Mutating a minibinder against virus protein phiCh1-VP90

Target, virus protein phiCh1-VP90: MSTDSHPESDIPRDPSAYRATLHFKSRFEDAFDDYNRHLDGEIVRRCITEGELTQQDYHTSLFESVIGGVTYRIVVNPRNGTCVSGFPVAIDWQTALDSGRWTRIQLKEIEEFLDAKPNPRQRY

Starting binder: GKPKFKGVSKKEVKKLDKEGEKLFKKLEKIIKKNKKKKAIKKGTKLFMKYAEKLGLNDNKIAVLLVFVVRYAEKEGMSDDDIDILFEVYLEII

Predicted complex (target, then binder):
């Protein structure tokens, strides 16, 4: 159901306002898709509560936060209250190695994700 | 300035804006002509073709979605039809 107004100031910062889609859960609770993104619930919560709103539209908002030197972005649809997708967008290698948050293997896998071309059905 | 899409150059943002308009117009026709399940199936094929042609990673696919949805909002597309655009995006992410 559409509404005539959804001011950008109404974008919730409480993670409980957003439901994960079935696709979002399967990609990040299923080990195969999560290995290269290394996304987890803490990252999602921090992006929504503490992150920068880098885009605010009626149906699409983007939250962004740096977690241990890795920048993550979370896509939400605030109109229907869904957490749509999430992915890393950048690594600060010096900060990430110094942070203790990540193993070197994890950072290498995130780097591979950042360099990958889209082939959504064959990401294993 | 604005916007800030970390990992996407200003030149690429401008290109994705233009491609987003083209993609929106084709998706709108698909949505108008088909029932929901078929619209998602056809729309997914089209969106994936755009992502592959343009060599987009997930970050840039999300930026393309932002522009498609903005054009949909500008043209007065219903919330239910915009939900189809998100279902299409979910199939390729």
């Amino acid at each position: 159901m559409s509404t005539d107004s959804h001011p950008e100031s109404d974008i919730p910062r409480d993670p409980s306002a957003y439901r994960a889609t079935l696709h979002f859960k399967s990609r990040f609770e299923d080990a195969f898709d999560d290995y290269n993104r290394h996304l987890d619930g803490e990252i999602v919560r921090r992006c929504i509560t503490e992150g920068e709103l880098t885009q605010q539209d009626y149906h699409t908002s983007l939250f962004e936060s740096v977690i241990g030197g890795v920048t993550y972005r979370i896509v939400v649809n605030p109109r229907n209250g869904t957490c749509v997708s999430g992915f890393p967008v950048a690594i600060d290698w010096q900060t990430a190695l110094d942070s203790g948050r990540w193993t070197r293997i994890q950072l290498k896998e995130i780097e591979e994700f950042l360099d990958a071309k889209p082939n959504p059905r064959q990401r294993y | 300035g604005k916007p800030k899409f970390k990992g996407v150059s200003k030149k690429e943002v401008k290109k994705l804006d233009k491609e987003g308009e083209k993609l929106f117009k084709k998706l709108e026709k698909i949505i108008k002509k088909n029932k929901k399940k078929k619209a998602i199936k056809k729309g997914t094929k089209l969106f994936m073709k755009y992502a592959e042609k343009l060599g987009l990673n997930d970050n840039k696919i999300a930026v393309l979605l932002v522009f498609v949805v903005r054009y949909a909002e500008k043209e007065g597309m219903s919330d239910d039809d915009i939900d189809i655009l998100f279902e299409v995006y979910l199939e390729i992410i």

All structures and binding outcomes described here are computed, not measured.

1. Binder tyrosine 89 to arginine: this variant is predicted to bind far less strongly than the reference (the best design so far, here the starting binder). Tyr89, in helix 4, rests on target Val84 and Ser85 and hydrogen-bonds to the serine. With arginine, no reliable binding arrangement emerges. A flexible, charged side chain probably cannot replace an aromatic ring against this strand.

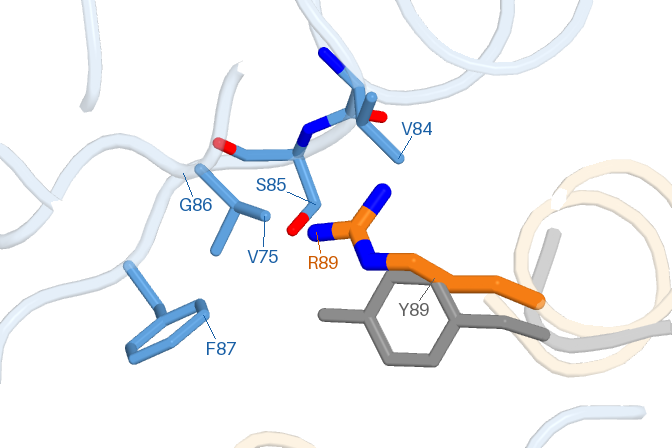
Tyrosine 89 to arginine, overlaid on the earlier pose, with the old side chain gray, the new one orange and target residues, including Val84, Ser85 and Phe87, blue. Here and below, any dashes link polar atoms that lie close in one sampled model; the text goes by what most predictions agree on, which may be fewer bonds.

2. With phenylalanine 86 to isoleucine, predicted affinity stays about the same. In helix 4, Phe86 touches target His59, Asn77 and Val84. Isoleucine keeps the histidine and valine but lets go of the asparagine, and binder Asp79 loses its salt bridge to target Arg79. The remaining packing may suffice here, but the mutation is not kept.

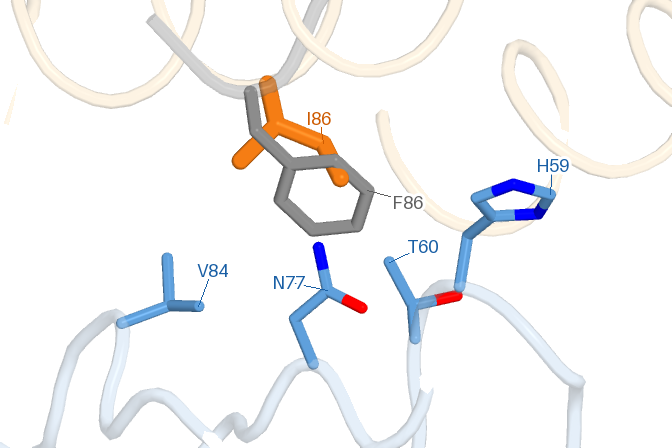
Phenylalanine 86 to isoleucine, with target His59, Thr60, Asn77 and Val84.

3. The model estimates that glutamate 12 to methionine together with valine 69 to threonine boosts binding. Position 12, in helix 1, has no lasting target contact before or after. In helix 3, Val69 leans on target His59, whereas the similarly shaped Thr69 hydrogen-bonds to target Thr60, which binder Phe86 now also touches. The added hydroxyl is a plausible cause, although neither mutation is tested alone. Both enter the reference.

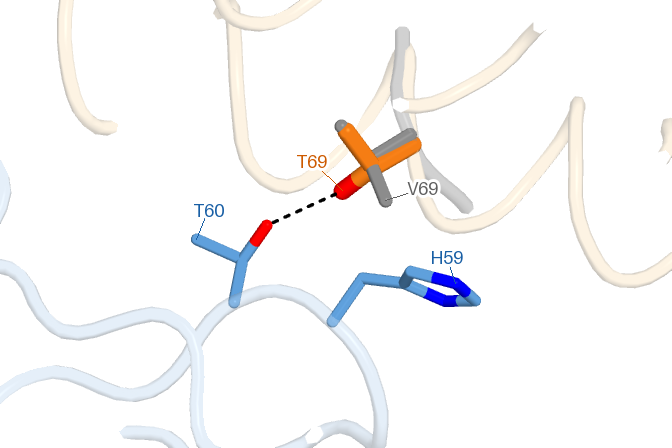
Valine 69 to threonine, with target His59 and Thr60.

4. With aspartate 58 to asparagine and leucine 90 to proline, the design ranks below the reference in predicted binding. In helix 3, neutral Asn58 stays against target Phe87 and Phe113 but gives up the salt bridge to target Arg37. Pro90 keeps target Val84, loses target His23 and may strain helix 4, since proline lacks a backbone amide hydrogen. Either mutation could be responsible, and both are dropped.

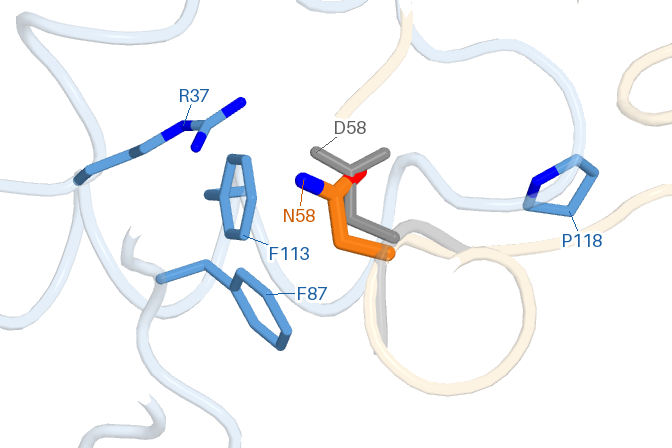
Aspartate 58 to asparagine, with target Arg37, Phe87, Phe113 and Pro118.

5. For threonine 69 to serine, modelled binding deteriorates sharply relative to the reference. Thr69 hydrogen-bonds to target Thr60, but the variant yields no trustworthy pose to compare. Serine retains the hydroxyl and lacks the methyl group, so threonine's branched shape may matter. Threonine stays.

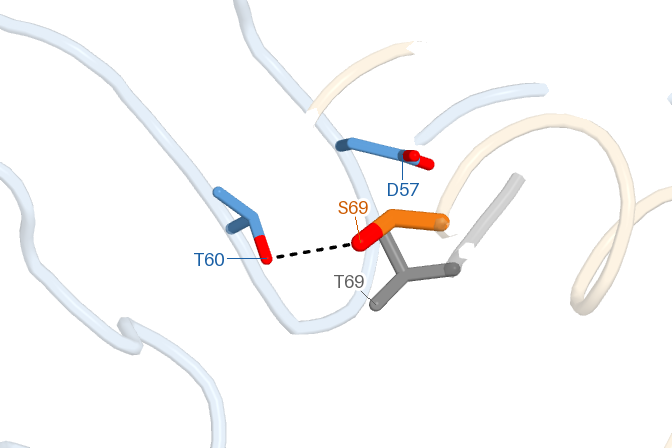
Threonine 69 to serine, with target Asp57 and Thr60.

6. Computationally, the binder carrying phenylalanine 5 to glutamine binds much less favorably than the reference. Phe5 reaches from a loop onto target Gln55 and Leu62, while glutamine only grazes target Thr54. The binder shifts, and its Asn59 and Ala62 leave target Phe87. The hydrophobic ring appears to anchor the pose, and it is retained.

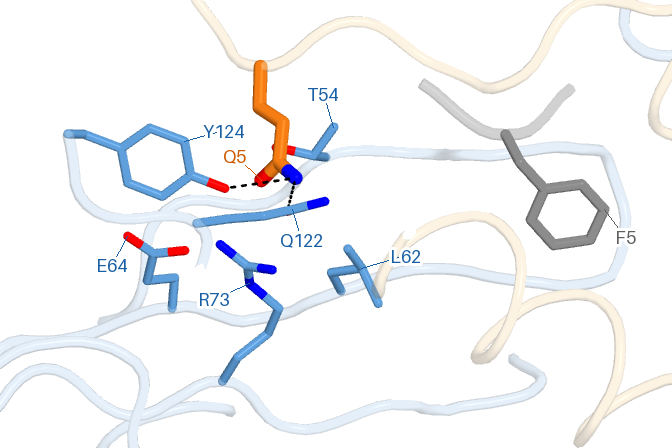
Phenylalanine 5 to glutamine, with the old binder overlaid on the new pose near target Thr54, Leu62, Glu64 and Arg73.

7. The variant combining phenylalanine 86 to isoleucine with isoleucine 92 to valine seems, in the model, to bind less strongly than the reference. Ile86 holds target His59 and Val84 but loses target Thr60 and Asn77, and the salt bridge from binder Asp79 again disappears. Further along helix 4, Val92 meets target Pro120, where Ile92 only brushed target Pro118. The ring may matter more now that it also reaches target Thr60, but the two effects cannot be separated. Neither mutation is kept.

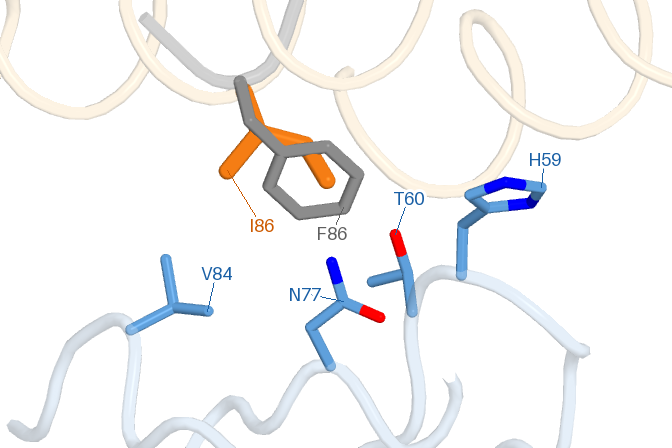
Phenylalanine 86 to isoleucine, beside target His59, Thr60, Asn77 and Val84.

8. With lysine 6 to asparagine and methionine 48 to phenylalanine, affinity is expected to decrease. The loop residue Lys6 lies along target Glu64, Thr71, Val89 and Ala90. The shorter asparagine hydrogen-bonds to target Glu64 and, through its backbone, target Arg73, but gives up most of that packing. In helix 2, position 48 moves from target Pro118 and Pro120 to target Arg123 and Tyr124. Binder Thr69 also loses its hydrogen bond. The new contacts apparently do not repay the losses, and the pair is discarded.

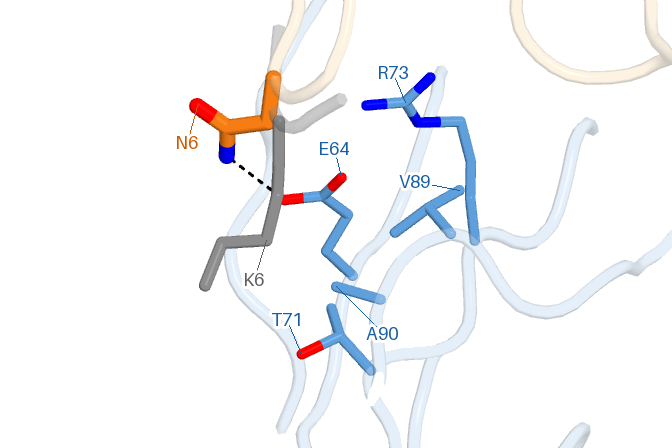
Lysine 6 to asparagine, with target Glu64, Thr71, Arg73, Val89 and Ala90.

9. The model estimates that asparagine 59 to tyrosine greatly diminishes binding. Asn59, in helix 3, hydrogen-bonds to target Arg73 and sits against target Phe87 and Val89. Tyrosine touches these and target Leu62 but forms no such bond, while binder Phe5 and Val66 lose their hold on that leucine. The large ring probably crowds out its neighbors, so Asn59 remains.

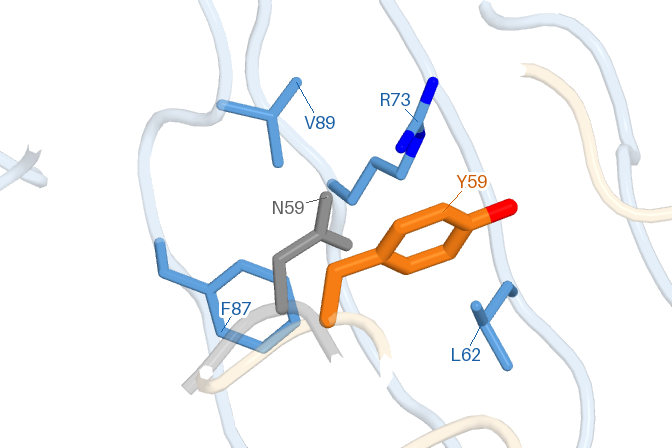
Asparagine 59 to tyrosine, with target Leu62, Arg73, Phe87 and Val89.

10. With lysine 6 to leucine, the design ranks alongside the reference in predicted binding. Leucine loses target Ala90 but still covers target Glu64, Thr71 and Val89. This suggests that lysine contributes more through its hydrocarbon stem than its charge. The reference is unchanged.

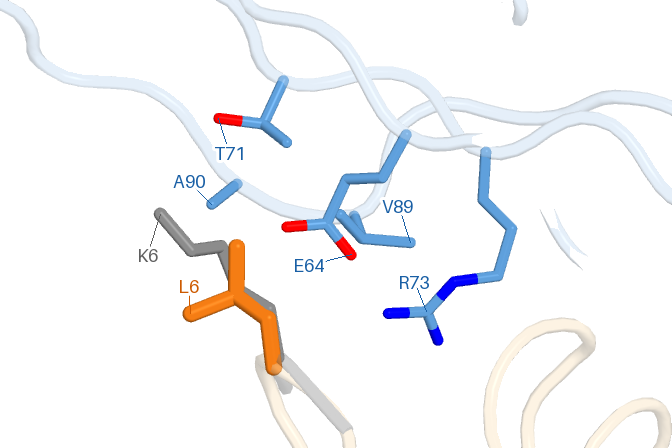
Lysine 6 to leucine, with target Glu64, Thr71, Arg73, Val89 and Ala90.

11. For aspartate 58 to histidine, computed binding improves on the reference. Histidine gives up the salt bridge to target Arg37 and the contact with target Phe87, keeps target Phe113 and adds target Pro118. Next door, binder Asn57 gains a hydrogen bond to the backbone of target Leu114. A ring seems to suit this largely nonpolar patch better than a carboxylate. His58 is carried forward.

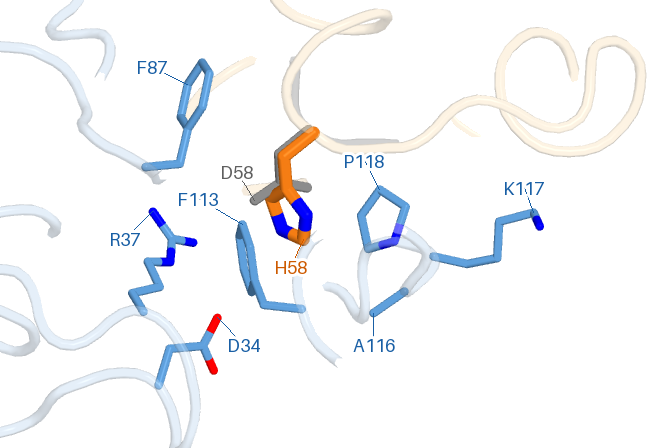
Aspartate 58 to histidine, with target Arg37, Phe87, Phe113 and Pro118.

12. Computationally, the binder carrying isoleucine 92 to valine binds comparably to the reference. Isoleucine only skims target Pro118 and Asn119, and valine skims just the proline. At so marginal a contact, removing a carbon probably matters little. Ile92 stays.

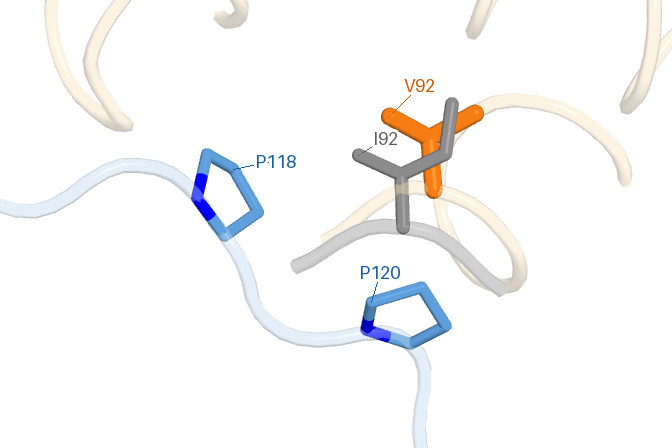
Isoleucine 92 to valine, with target Pro118 and Pro120.

13. The valine 66 to isoleucine variant is predicted to bind far less strongly than the reference. Val66, in helix 3, fits against target Gln55 and Leu62, and isoleucine keeps both while adding target Thr60. The contacts do not explain the drop, though space may be tight. Valine is retained.

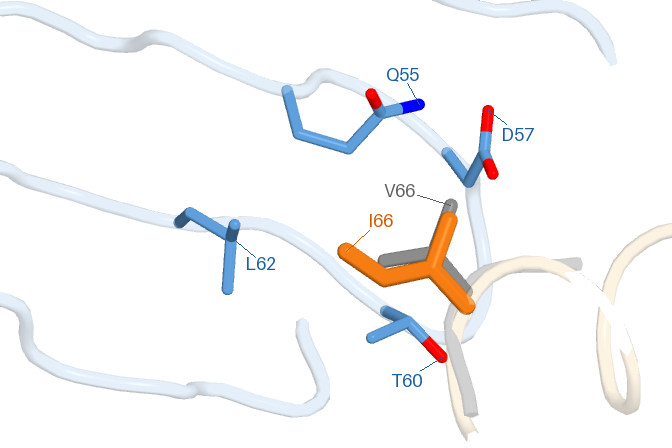
Valine 66 to isoleucine, with target Gln55, Asp57, Thr60 and Leu62.

14. With threonine 69 to serine, now in the reference containing His58, affinity is expected to decrease. Serine preserves the hydrogen bond to target Thr60, while elsewhere binder Glu91 loses a salt bridge to target Arg123. As in design 5, a hydroxyl alone seems insufficient, perhaps because threonine's methyl group helps hold it in position. Thr69 remains.

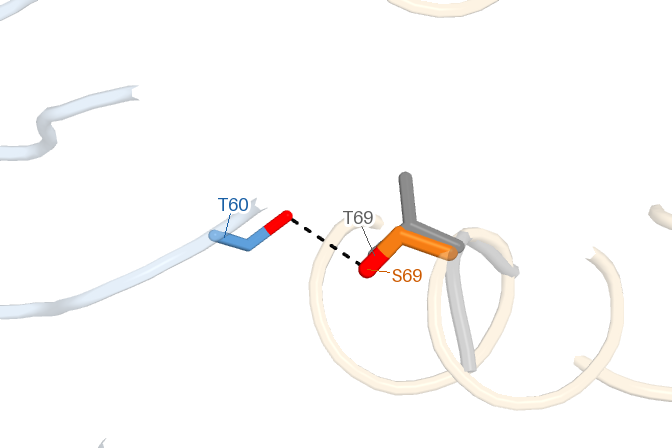
Threonine 69 to serine, with target Thr60.

15. The model estimates that phenylalanine 86 to leucine greatly diminishes binding. Leucine keeps target His59 and Asn77 but loses target Thr60 and Val84, and the salt bridges from binder Asp79 and Glu91 vanish. Isoleucine kept target Val84 and cost less in earlier references, so reaching that valine may be especially useful. Phe86 stays.

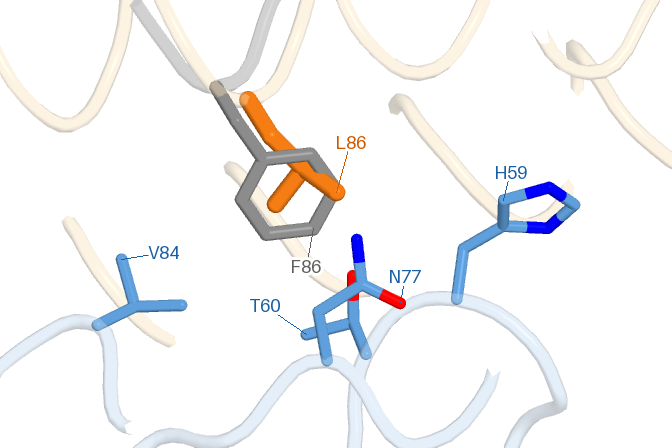
Phenylalanine 86 to leucine, with target His59, Thr60, Asn77 and Val84.

16. With leucine 90 to glutamine, the design ranks above the reference in predicted binding. Glutamine preserves leucine's packing against target His23 and Val84 and its backbone hydrogen bond to the histidine, then reaches target Thr21 and hydrogen-bonds there too. Binder Asp83 also gains a hydrogen bond to target Asn80, although binder Glu91 loses its salt bridge. The benefit plausibly comes from adding a polar tip without sacrificing packing. Gln90 joins the reference.

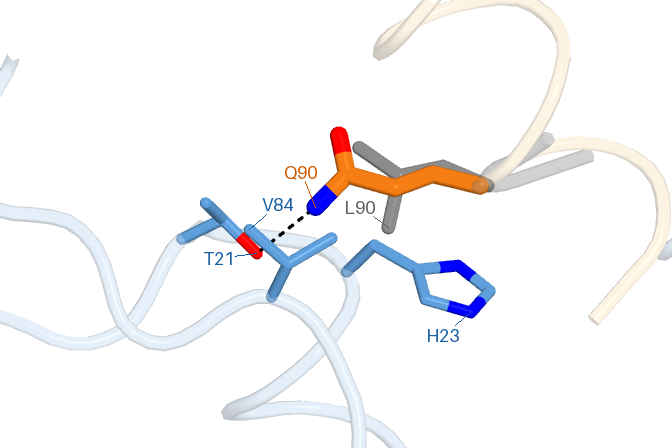
Leucine 90 to glutamine, with target Thr21, His23 and Val84.

17. For arginine 70 to leucine, modelled binding deteriorates relative to the reference. Arg70, in helix 3, forms a salt bridge with target Asp57. Leucine still touches the aspartate but cannot pair with its charge, which likely accounts for the loss. Arginine is kept.

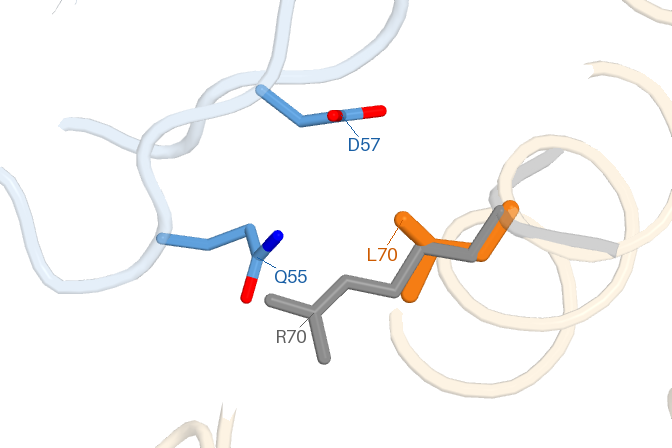
Arginine 70 to leucine, with target Gln55 and Asp57.

18. Computationally, the binder carrying isoleucine 93 to arginine binds much less favorably than the reference. The terminal Ile93 rests on target Ser85, and its backbone hydrogen-bonds to target Arg27 and Arg37. Arginine loses those bonds, meets target Asn119 and Arg121, and brings a positive charge close to target Arg27. The binder moves, and its Tyr89 loses the hydrogen bond to target Ser85. Charge repulsion is a likely cause, and Ile93 stays.

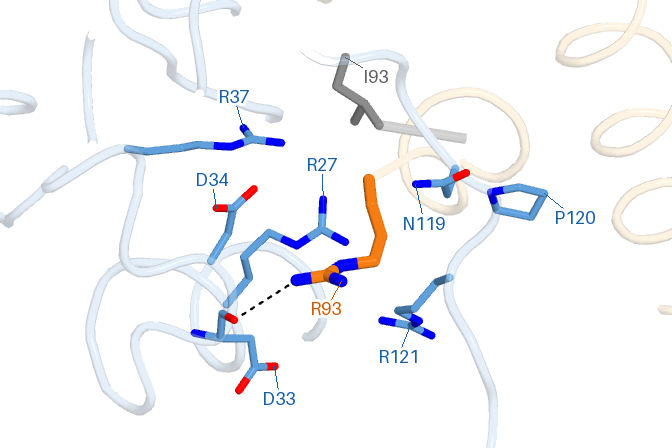
Isoleucine 93 to arginine, with target Arg27, Arg37, Asn119 and Arg121.

19. The lysine 4 to serine variant seems, in the model, to bind less strongly than the reference. Lys4 hydrogen-bonds from its loop to target Gln55, whereas serine hardly reaches target Thr54 and Gln55. It is probably too short, and the return of binder Glu91's salt bridge does not compensate. Lys4 is retained.

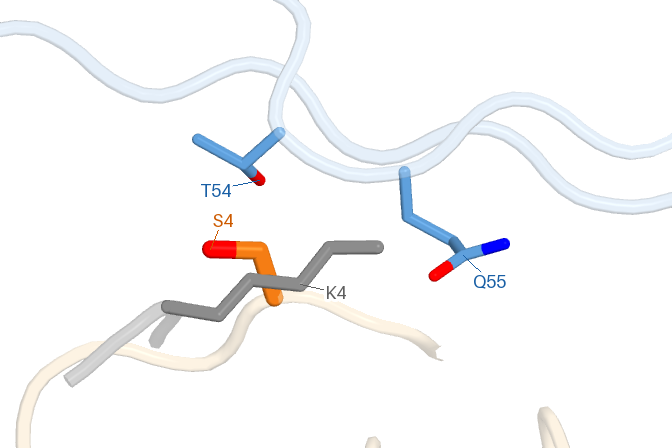
Lysine 4 to serine, with target Thr54 and Gln55.

The best design overall is design 16, which carries glutamate 12 to methionine, aspartate 58 to histidine, valine 69 to threonine and leucine 90 to glutamine. It is predicted to bind far better than the starting binder, with a confidently modelled interface.

Final binder: GKPKFKGVSKKMVKKLDKEGEKLFKKLEKIIKKNKKKKAIKKGTKLFMKYAEKLGLNHNKIAVLLVFVTRYAEKEGMSDDDIDILFEVYQEII

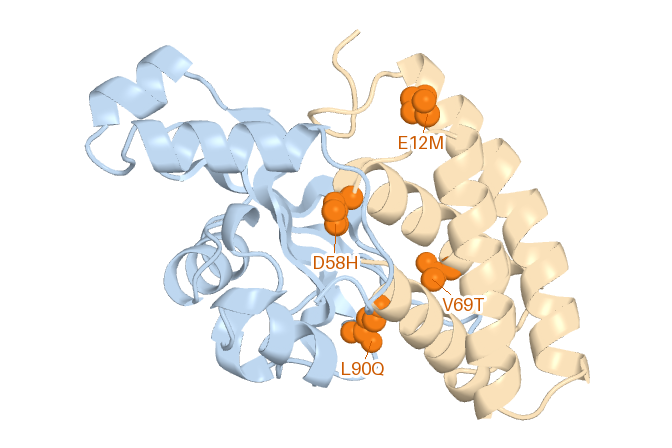
The final complex, with the target pale blue, the binder pale orange and the side chains that differ from the start as orange spheres.

Against this target, the predictions favor an interface carried by the binder's N-terminal loop and helices 3 and 4. In the loop, they favor a long hydrogen-bonding side chain at position 4, an aromatic ring at 5 against target Leu62, and enough hydrocarbon at 6 to pack, whether lysine or leucine. In helix 3, they favor histidine at 58 against target Phe113 and Pro118, a compact amide at 59 for target Arg73, valine at 66, threonine at 69 for target Thr60, and a positive charge at 70 for target Asp57. In helix 4, they favor aromatic rings at 86 and 89 around target Val84, and glutamine at 90 reaching target Thr21.

The predictions disfavor extra bulk at binder positions 59 and 66, serine at 4 or 69, glutamine at 5, leucine at 70 or 86, and arginine at 89 or at 93, where the binder's end meets the target's own arginines.